The target is a uracil-DNA glycosylase from Bacillaceae, an enzyme that removes uracil from DNA; the chain shown may be only one domain of it. The binder is an antibody Fv, a heavy and a light variable domain. Every structure and every change in binding below is computed, from how a structure prediction model rates each variant's interface, and none is measured.

Target sequence: MISNKYQVCATCIHFQSTRTDQRMTYRCKRLGFETKPDYSFDCWTPTDTVIKLMKKRGDLPNDERT

Starting binder: VH: QVQLVQSGAEVKKPGSSVKVSCKASGGSISNHPVSWVRQAPGQGLEWMGWILPIVGMTNYAQKFQGRVIITADESSNTAYMELNSLKSEDTAVYYCAKSHSERYRYRPPDPASYLDIWGQGTMVTVSS VL: DIVLTQTPLSLPVSLGDQASISCRSSQSAVKSNSKNSFHWYLQKPGQSPKLLIYKVSNRFSGVPDRFSGSGSGTDFTLKISRVEAEDLGVYFCSQDDSSDSFTFGAGTKLELK

Modelled complex:
Amino acid sequence: MISNKYQVCATCIHFQSTRTDQRMTYRCKRLGFETKPDYSFDCWTPTDTVIKLMKKRGDLPNDERT
Amino acid sequence: QVQLVQSGAEVKKPGSSVKVSCKASGGSISNHPVSWVRQAPGQGLEWMGWILPIVGMTNYAQKFQGRVIITADESSNTAYMELNSLKSEDTAVYYCAKSHSERYRYRPPDPASYLDIWGQGTMVTVSS
Amino acid sequence: DIVLTQTPLSLPVSLGDQASISCRSSQSAVKSNSKNSFHWYLQKPGQSPKLLIYKVSNRFSGVPDRFSGSGSGTDFTLKISRVEAEDLGVYFCSQDDSSDSFTFGAGTKLELK
Repeated sequence: MISNKYQVCATCIHFQSTRTDQRMTYRCKRLGFETKPDYSFDCWTPTDTVIKLMKKRGDLPNDERT
Repeated sequence: QVQLVQSGAEVKKPGSSVKVSCKASGGSISNHPVSWVRQAPGQGLEWMGWILPIVGMTNYAQKFQGRVIITADESSNTAYMELNSLKSEDTAVYYCAKSHSERYRYRPPDPASYLDIWGQGTMVTVSS
Repeated sequence: DIVLTQTPLSLPVSLGDQASISCRSSQSAVKSNSKNSFHWYLQKPGQSPKLLIYKVSNRFSGVPDRFSGSGSGTDFTLKISRVEAEDLGVYFCSQDDSSDSFTFGAGTKLELK
């Protein structure tokens, strides 16, 4: 589990955004419920794009402990 | 505690643009949406949009779509709002405000968004 | 679009009075929001707005217990049991939707008689 500033639904592989009419709806595909981009859950799994961003910014935790 | 400090007042001509900054201290805004809300003299509050700084995700109110650009510089812990094609009706105090972000183990019973910390406001006057 | 109607728009009081402010959400202009997405903000004179009550009835940190929020459906109420001088200002109700768009009521000015 990574507890950090990136740990939000918007950076999660399960995050799904859908435009319906003039409204955005945000869902978690894993848990099957409506969420928000900034909510944080223990099950969080970052996308590959987010992992690359973390590495580029020097924010990826040292993996010697994993 | 997080504090939001905004740039100073501006006087602008119609047709020009303004860019207001909102710098956070005492905590990171990277994983919290930052909204911009304006208040015309003697009037109520009008939400313009938000940004989630960590990834630059934005959502704009339809009234401002195409005229407002909200950005963030995560390294300086600062959000920005740029409003283009200014009109006299854009004369207002512009506030930035941070959303509360919640940490859950499981699905929240009633998800909601609310603005827990506000900047001091920036007066933008648009006049000939 | 959500329309929030606050009543009254002006509420003159004496210190120590009980005060009550109502907020109604338009069902015809609002995607139905059964999620308790109503909040209250106070803007004291010369200051920025500050969060007072979130999610209908929860007092934000540092808010005295003389403030209480209640309501359900489309009708929500803010009550102040005994008004103090520091409570004067403009109260805004607010609603958010699924896309985190925000709507504010027109405000209720709490002022001395």

Residues are numbered sequentially along each chain shown. The prefixes H: and L: mark the binder's heavy and light chains; residues without a prefix belong to the target.

The site centers on the loop from F33 to C43, which mixes aromatic residues (F33, Y39, F41) with charged ones (E34, K36, D38, D42). Beside it lie the strand residues R23 to Y26, the K5 to V8 loop, and helical A10, T11 and R57. In the starting model, CDR-H1 and CDR-H2 cover K5, Y6 and P37, CDR-H3 runs along S40 and its neighbors, and CDR-L3 meets K36 and M24. Each round applies one or more replacements to the working design, the best found so far.

Round 1

Logged H:V55I, H:Y104M and L:D100S together. Predicted affinity for the target: greatly improved. All three are carried forward. In CDR-H2, H:V55 only grazes T11, whereas H:I55 packs against A10. In CDR-H3, H:M104 keeps what H:Y104 had, packing on Y39 and F41 and pairing backbone to backbone with S40. In CDR-L3, L:D100 forms a salt bridge with K36 but also sits near the like-charged D38; L:S100 keeps a hydrogen bond to K36. Relief of that repulsion may contribute, though the round cannot separate the three replacements. Framework H:E74 loses its salt bridge with R57.

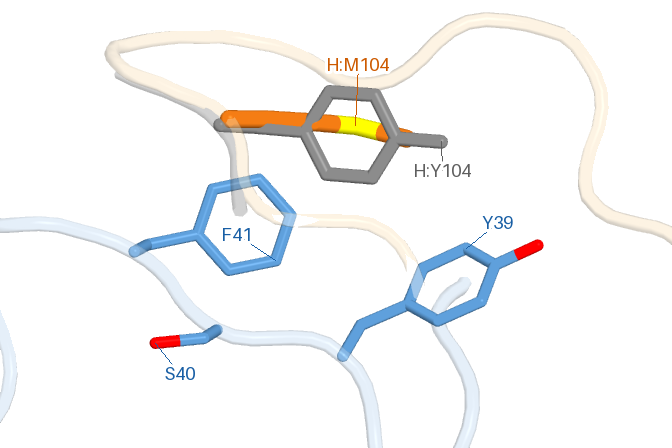
Close-up of H:Y104M, with the old side chain gray, the new one orange and target residues Y39, S40 and F41 blue. Throughout, dashed lines are the polar contacts of just the one model drawn; a bond that most other predictions lack is treated as absent in the text.

Round 2

For the variant with H:R103P, H:M104I and L:D96L, binding to the target probably deteriorates sharply. The working design stays as it was. In CDR-H3, H:R103 packs on S40, and H:M104 covers Y39 and F41 while pairing with the S40 backbone. In CDR-L3, L:D96 forms a salt bridge with K36. The model finds no reliable placement for the variant, so its new contacts cannot be read. One likely cost is the loss of a negative charge opposite K36, since leucine carries none.

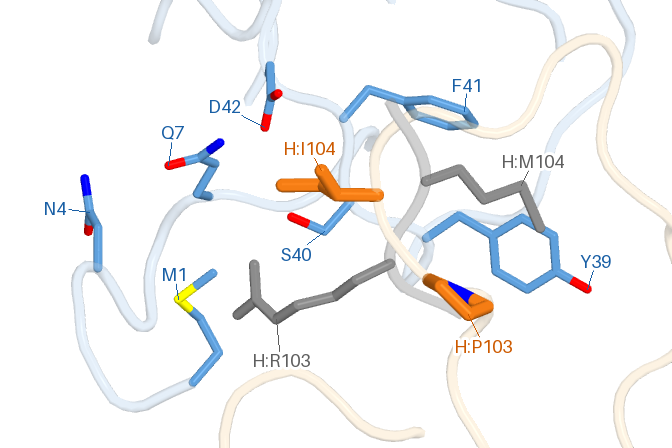
Close-up of H:M104I and H:R103P laid onto the earlier design's pose, with target residues including Y39, S40, F41 and D42.

Round 3

In the modelled complex, H:S101R, H:R107L and L:S99Y render the binder much less sticky toward the target. None is kept. H:S101, in CDR-H3, hydrogen-bonds to D38 and packs on it, and H:R107 in the same loop packs on F33. L:S99, in CDR-L3, pairs with M24 through its backbone and also bonds to the M24 backbone through its side chain. The variant has no trustworthy pose. A plausible reason is that arginine and tyrosine are poor stand-ins for the small hydroxyl groups of the two serines.

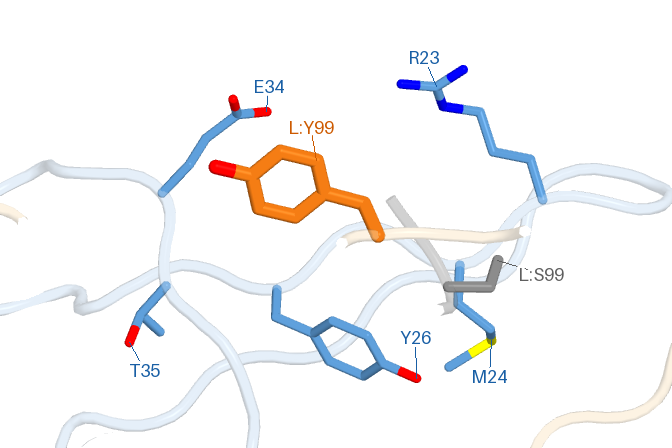
Close-up of L:S99Y, with target residues R23, M24, Y26, E34 and T35.

Round 4

If H:S99M, H:R105K and H:P111L are applied to the binder, binding is predicted to go up. All three, each in CDR-H3, join the working design. H:S99 has no steady target contact, and neither does H:M99. H:R105 makes a salt bridge with D42, while H:K105 only brushes F41 and D42. H:P111 packs on E34, K36 and Y39; H:L111 keeps these and adds T35. Leucine's larger nonpolar side chain may help here, but the gain belongs to the set. Elsewhere, H:Y106 now packs on D42, and the backbone of L:S98 bonds to K36.

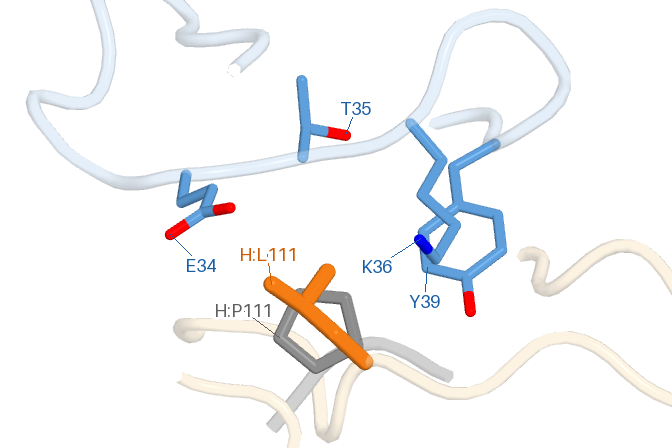
Close-up of H:P111L, with target residues E34, T35, K36 and Y39.

Round 5

Logged H:E102L, H:R103I and L:N33I together. Predicted affinity for the target: much worsened. The working design is unchanged. In CDR-H3, H:E102 packs on Y39 and pairs with the S40 backbone, and H:R103 packs on S40. L:N33, in CDR-L1, lies at the edge of E34. No dependable pose emerges for the variant. H:R103I puts a nonpolar side chain where a charged one met polar S40, which may be part of the cost.

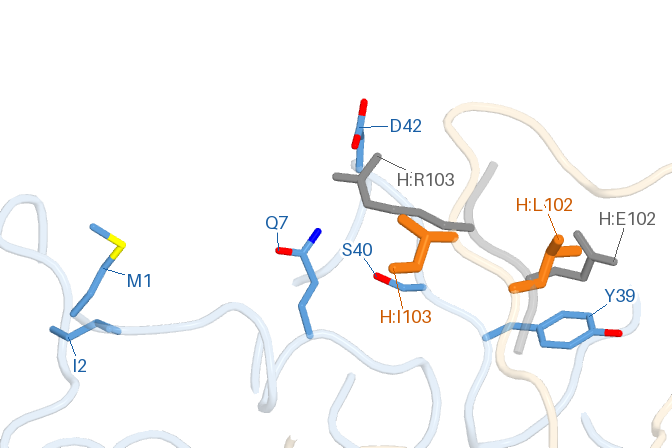
Close-up of H:R103I and H:E102L, with target residues including Y39, S40 and D42.

Round 6

For the variant with H:N31R, H:I55L and H:E102Y, binding to the target probably deteriorates by a wide margin. The replacements are dropped. In CDR-H1, H:N31 packs on K5; H:R31 does too, and adds V8 and hydrogen bonds to S3 and the N4 backbone. In CDR-H2, H:L55 packs on A10 and T11, where H:I55 met T11. In CDR-H3, H:Y102 keeps the contacts of H:E102 with Y39 and S40. The losses fall next door: H:I54 gives up its packing on K5 and its backbone hydrogen bond to R57, and H:E74 trades its salt bridge with K5 for one with R57. The new polar contacts apparently do not repay that disruption.

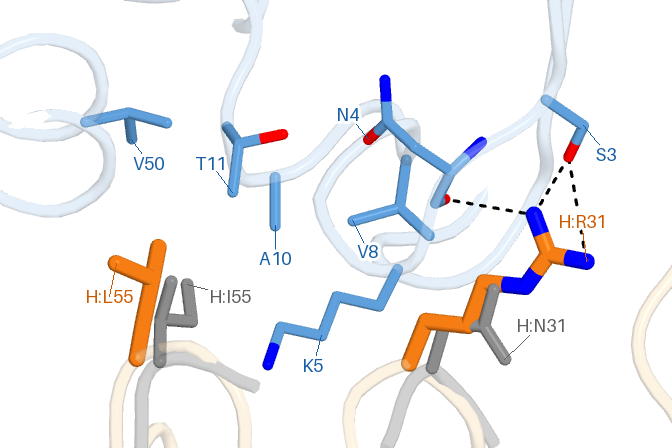
Close-up of H:N31R and H:I55L, with target residues including S3, N4, K5, V8, A10 and T11.

Round 7

In the modelled complex, H:N31Y, H:S101G and H:A112D render the binder far less sticky toward the target. The working design carries on without them. H:N31 packs on K5 from CDR-H1. In CDR-H3, H:S101 hydrogen-bonds to D38, and H:A112 bonds to Y39 through its backbone. The variant's own contacts cannot be read with confidence. Glycine has no side chain with which to replace the serine's bond to D38, a likely share of the loss.

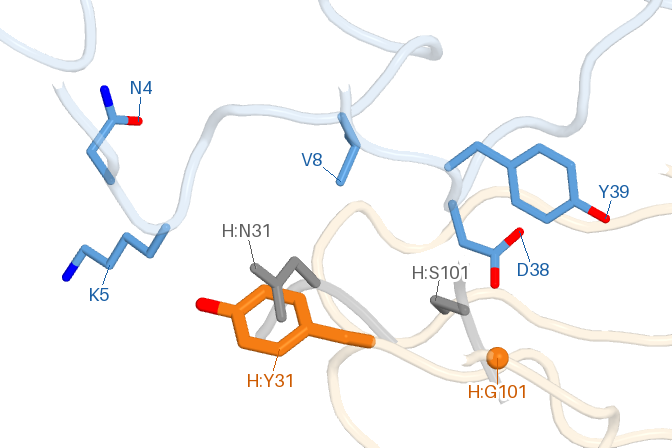
Close-up of H:N31Y and H:S101G, with target residues N4, K5, V8, D38 and Y39.

Round 8

If H:N31E alone is applied to the binder, binding is predicted to go down steeply. Asparagine stays. H:N31 packs on K5 from CDR-H1, but H:E31 finds no steady partner. In CDR-H3, H:S101 stops packing on D38, H:E102 on Y39 and H:Y106 on D42, while H:R103 gains a hydrogen bond to S40 and H:M104 packs on Y39. The result is surprising, because an acid near K5 ought to attract it. The contacts show what is lost but not why.

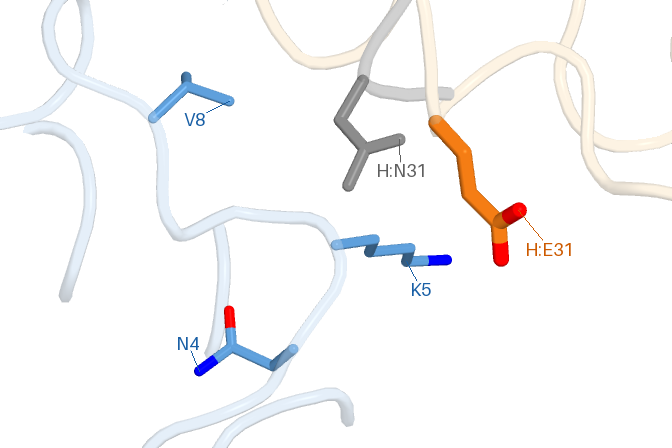
Close-up of H:N31E, with target residues N4, K5 and V8.

Round 9

Logged H:L111F, L:D96N and L:D97T together. Predicted affinity for the target: heavily worsened. The working design stands. H:L111, in CDR-H3, packs on E34, T35, K36 and Y39. In CDR-L3, L:D96 just reaches K36, while L:D97 packs on R23 and bonds to K36 through its backbone. The model does not place the variant reliably. Asparagine and threonine are both neutral, so the light chain gives up negative charge facing K36 and R23, a probable handicap.

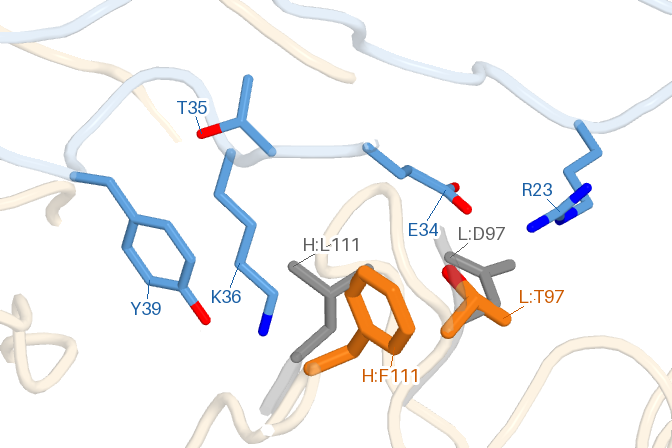
Close-up of H:L111F and L:D97T, with target residues R23, E34, T35, K36 and Y39.

Round 10

For the variant with H:L52M, H:R107H and H:S113G, binding to the target probably deteriorates severely. None is adopted. H:L52 packs on P37 from CDR-H2. The two CDR-H3 residues are more marginal, H:R107 at the fringe of F33 and F41 and H:S113 at the fringe of K36. No confident arrangement is available for the variant, and the old contacts do not explain so large a drop.

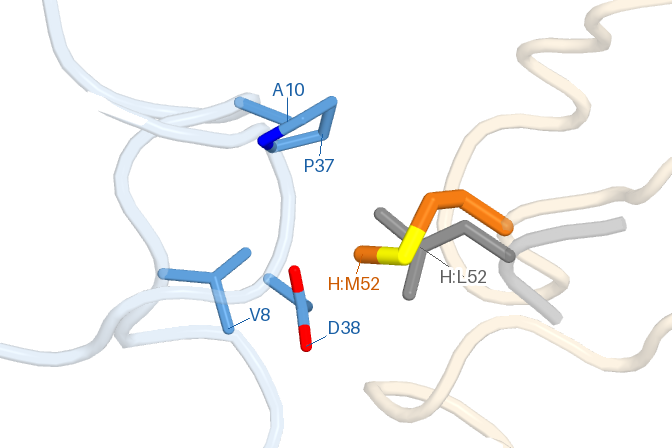
Close-up of H:L52M, with target residues V8, A10, P37 and D38.

Round 11

In the modelled complex, H:E102L, H:K105H and L:N33D render the binder about as sticky toward the target as before. The working design is retained. In CDR-H3, H:L102 packs on Y39 and pairs with the S40 backbone just as H:E102 does, and H:H105 packs on D42, which H:K105 only skims. In CDR-L1, L:D33 loses the faint contact L:N33 has with E34. The pairing at position 102 runs through the backbone, which may be why the side chain can change so freely here.

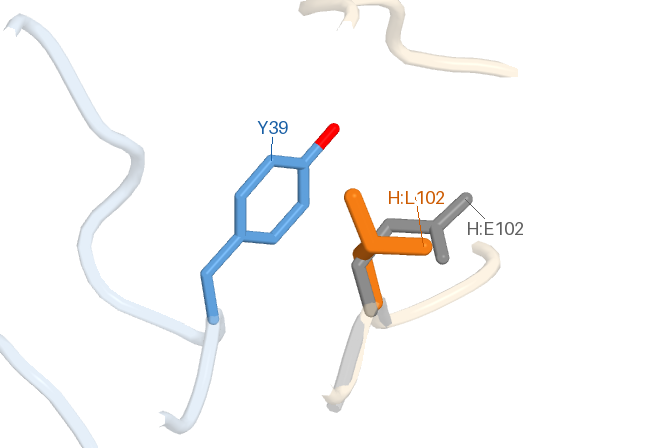
Close-up of H:E102L, with target residue Y39.

Round 12

If H:I55V, H:Y106N and H:L111V are applied to the binder, binding is predicted to go down. They are set aside. In CDR-H2, H:I55 packs on T11, while H:V55 merely skirts A10 and T11. In CDR-H3, H:Y106 packs on L31, D42 and C43, but H:N106 has only marginal contacts; H:V111 touches the same residues as H:L111. Nearby, H:I54 loses its backbone bond to R57, and H:E74 switches its salt bridge from K5 to R57. All three side chains become smaller, so reduced packing is a reasonable inference.

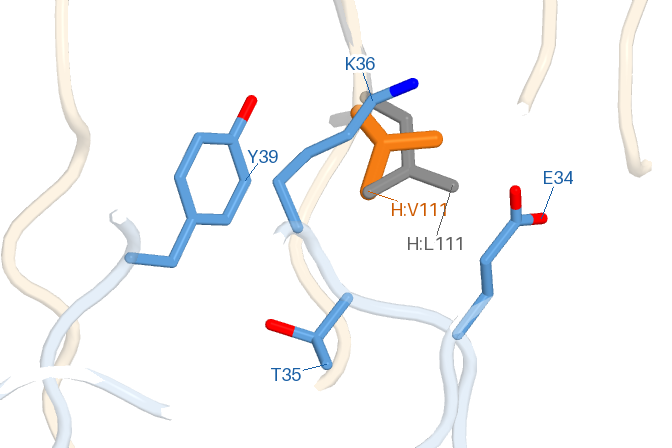
Close-up of H:L111V, with target residues E34, T35, K36 and Y39.

Round 13

Logged H:R107Y alone. Predicted affinity for the target: improved. Tyrosine enters the working design. In CDR-H3, H:R107 only skims F33 and F41, whereas H:Y107 packs on L31, F33, F41 and C43. An aromatic ring probably suits this largely nonpolar patch better than a charged chain. Around it, H:R103 gains a hydrogen bond to S40 and packs on F41, and H:M104 packs on Y39. In exchange, H:S101 no longer packs on D38, and H:E102 loses its packing on Y39 and its pairing with S40.

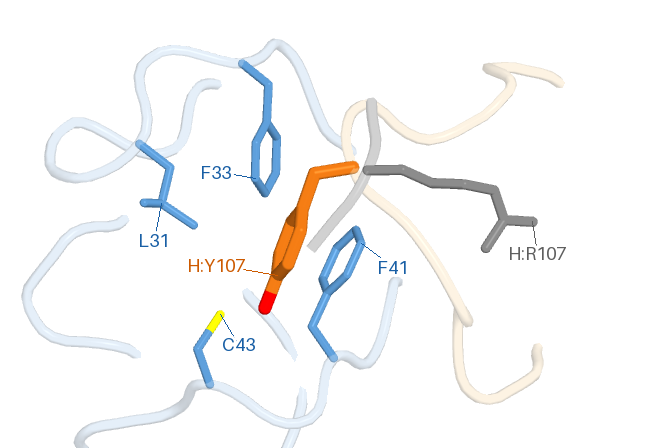
Close-up of H:R107Y, with target residues L31, F33, F41 and C43.

Round 14

For the variant with H:I54T, H:I55K and H:E102Q, binding to the target probably deteriorates dramatically. The isoleucines and the glutamate remain. In CDR-H2, H:I54 packs on K5 and Y6 and bonds to R57 through its backbone, and H:I55 packs on A10 and T11. H:E102, in CDR-H3, is now only at the margin of S40. The variant's pose is too uncertain to interpret. Swapping two nonpolar side chains for polar or charged ones likely weakens the CDR-H2 packing.

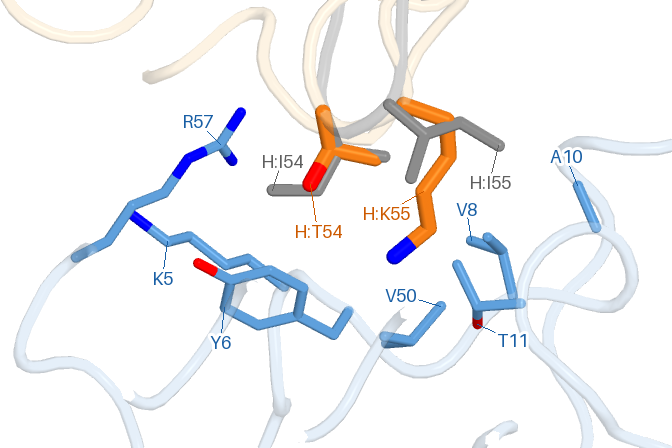
Close-up of H:I55K and H:I54T laid onto the earlier design's pose, with target residues including K5, Y6, A10, T11 and R57.

Round 15

In the modelled complex, L:S98G by itself renders the binder less sticky toward the target. Serine is kept. From CDR-L3, the L:S98 side chain hydrogen-bonds to the M24 backbone, and its own backbone bonds to K36. Glycine keeps only the second, having no side chain to make the first. L:D97 also loses its salt bridge with R23 and shifts its backbone bond from K36 to R23, and L:S99 loses its backbone pairing with M24. New contacts from H:W50 to P37 and H:S113 to K36 do not make up the difference.

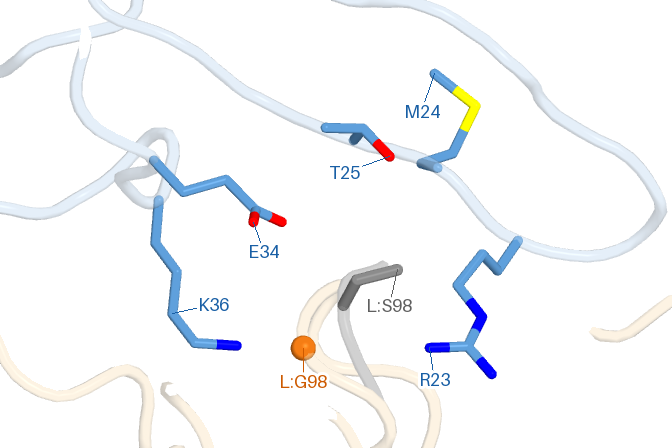
Close-up of L:S98G, with target residues R23, M24, T25, E34 and K36.

Round 16

If H:I55M, H:P109I and L:S99A are applied to the binder, binding is predicted to go down drastically. The working design is not altered. In CDR-H2, H:M55 packs on T11 but not A10. In CDR-H3, H:P109 packs on F33, Y39 and F41, while H:I109 holds no steady contact. In CDR-L3, L:A99 packs on M24 but, without a hydroxyl, cannot make the serine's side-chain hydrogen bond, one plausible cost. H:I54 again loses K5 and R57, and H:E74 moves from K5 to R57. New packing on D38 by H:L52 and H:S101 does not compensate.

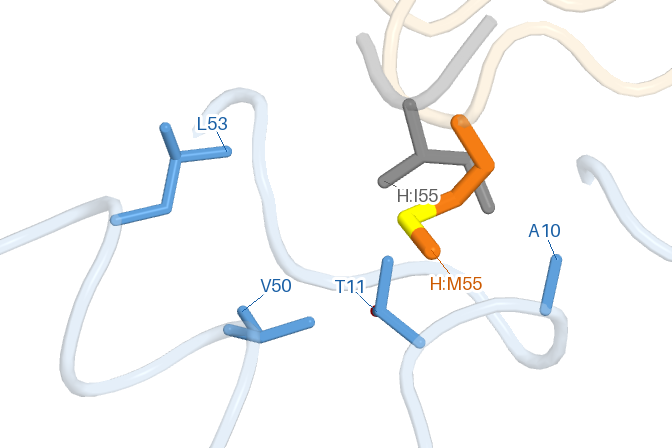
Close-up of H:I55M, with target residues A10, T11, V50 and L53.

The final design

The best design overall is the one reached in round 13, predicted to bind far better than the starting binder. It carries H:V55I, H:S99M, H:Y104M, H:R105K, H:R107Y, H:P111L and L:D100S.

Final binder: VH: QVQLVQSGAEVKKPGSSVKVSCKASGGSISNHPVSWVRQAPGQGLEWMGWILPIIGMTNYAQKFQGRVIITADESSNTAYMELNSLKSEDTAVYYCAKMHSERMKYYPPDLASYLDIWGQGTMVTVSS VL: DIVLTQTPLSLPVSLGDQASISCRSSQSAVKSNSKNSFHWYLQKPGQSPKLLIYKVSNRFSGVPDRFSGSGSGTDFTLKISRVEAEDLGVYFCSQDDSSSSFTFGAGTKLELK

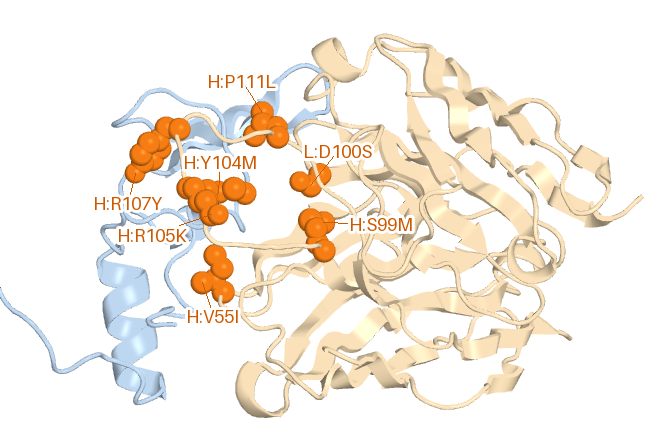
The whole final complex, with the target pale blue, the binder pale orange and the side chains that differ from the start shown as orange spheres.

What this target wants from a binder

The predictions favor a CDR-H3 that lays nonpolar and aromatic side chains over F33, Y39 and F41. The clearest case is H:107, where tyrosine wins on its own; leucine and histidine sit in losing sets. Leucine at H:111 belongs to a winning set, while phenylalanine and valine appear only in losing ones. H:M104 and H:P109 pack on the same surface. H:R103 bonds to S40 and forms a salt bridge with D42, and both sets that remove its charge fail.

Beneath CDR-H2, the predictions favor nonpolar side chains: isoleucine at H:54 over K5 and Y6, and at H:55 over A10 and T11. Every other residue tried at H:55 after round 1 is in a losing set, though never alone. In CDR-H1, H:N31 against K5 is best left alone, since glutamate by itself is very costly.

In CDR-L3, small hydroxyl side chains suit the M24 backbone. L:S98 is supported by a single replacement, L:S99 only by mixed sets. Acids at L:96 and L:97 match the positive K36 and R23, again on evidence from mixed sets. H:102 looks more permissive, as leucine there is tolerated in one set.

What to avoid, on these predictions, is polar or charged side chains over the nonpolar patches, loss of the serine hydroxyls facing M24, and changes that pull H:I54 away from R57, a loss seen in rounds 6, 12 and 16.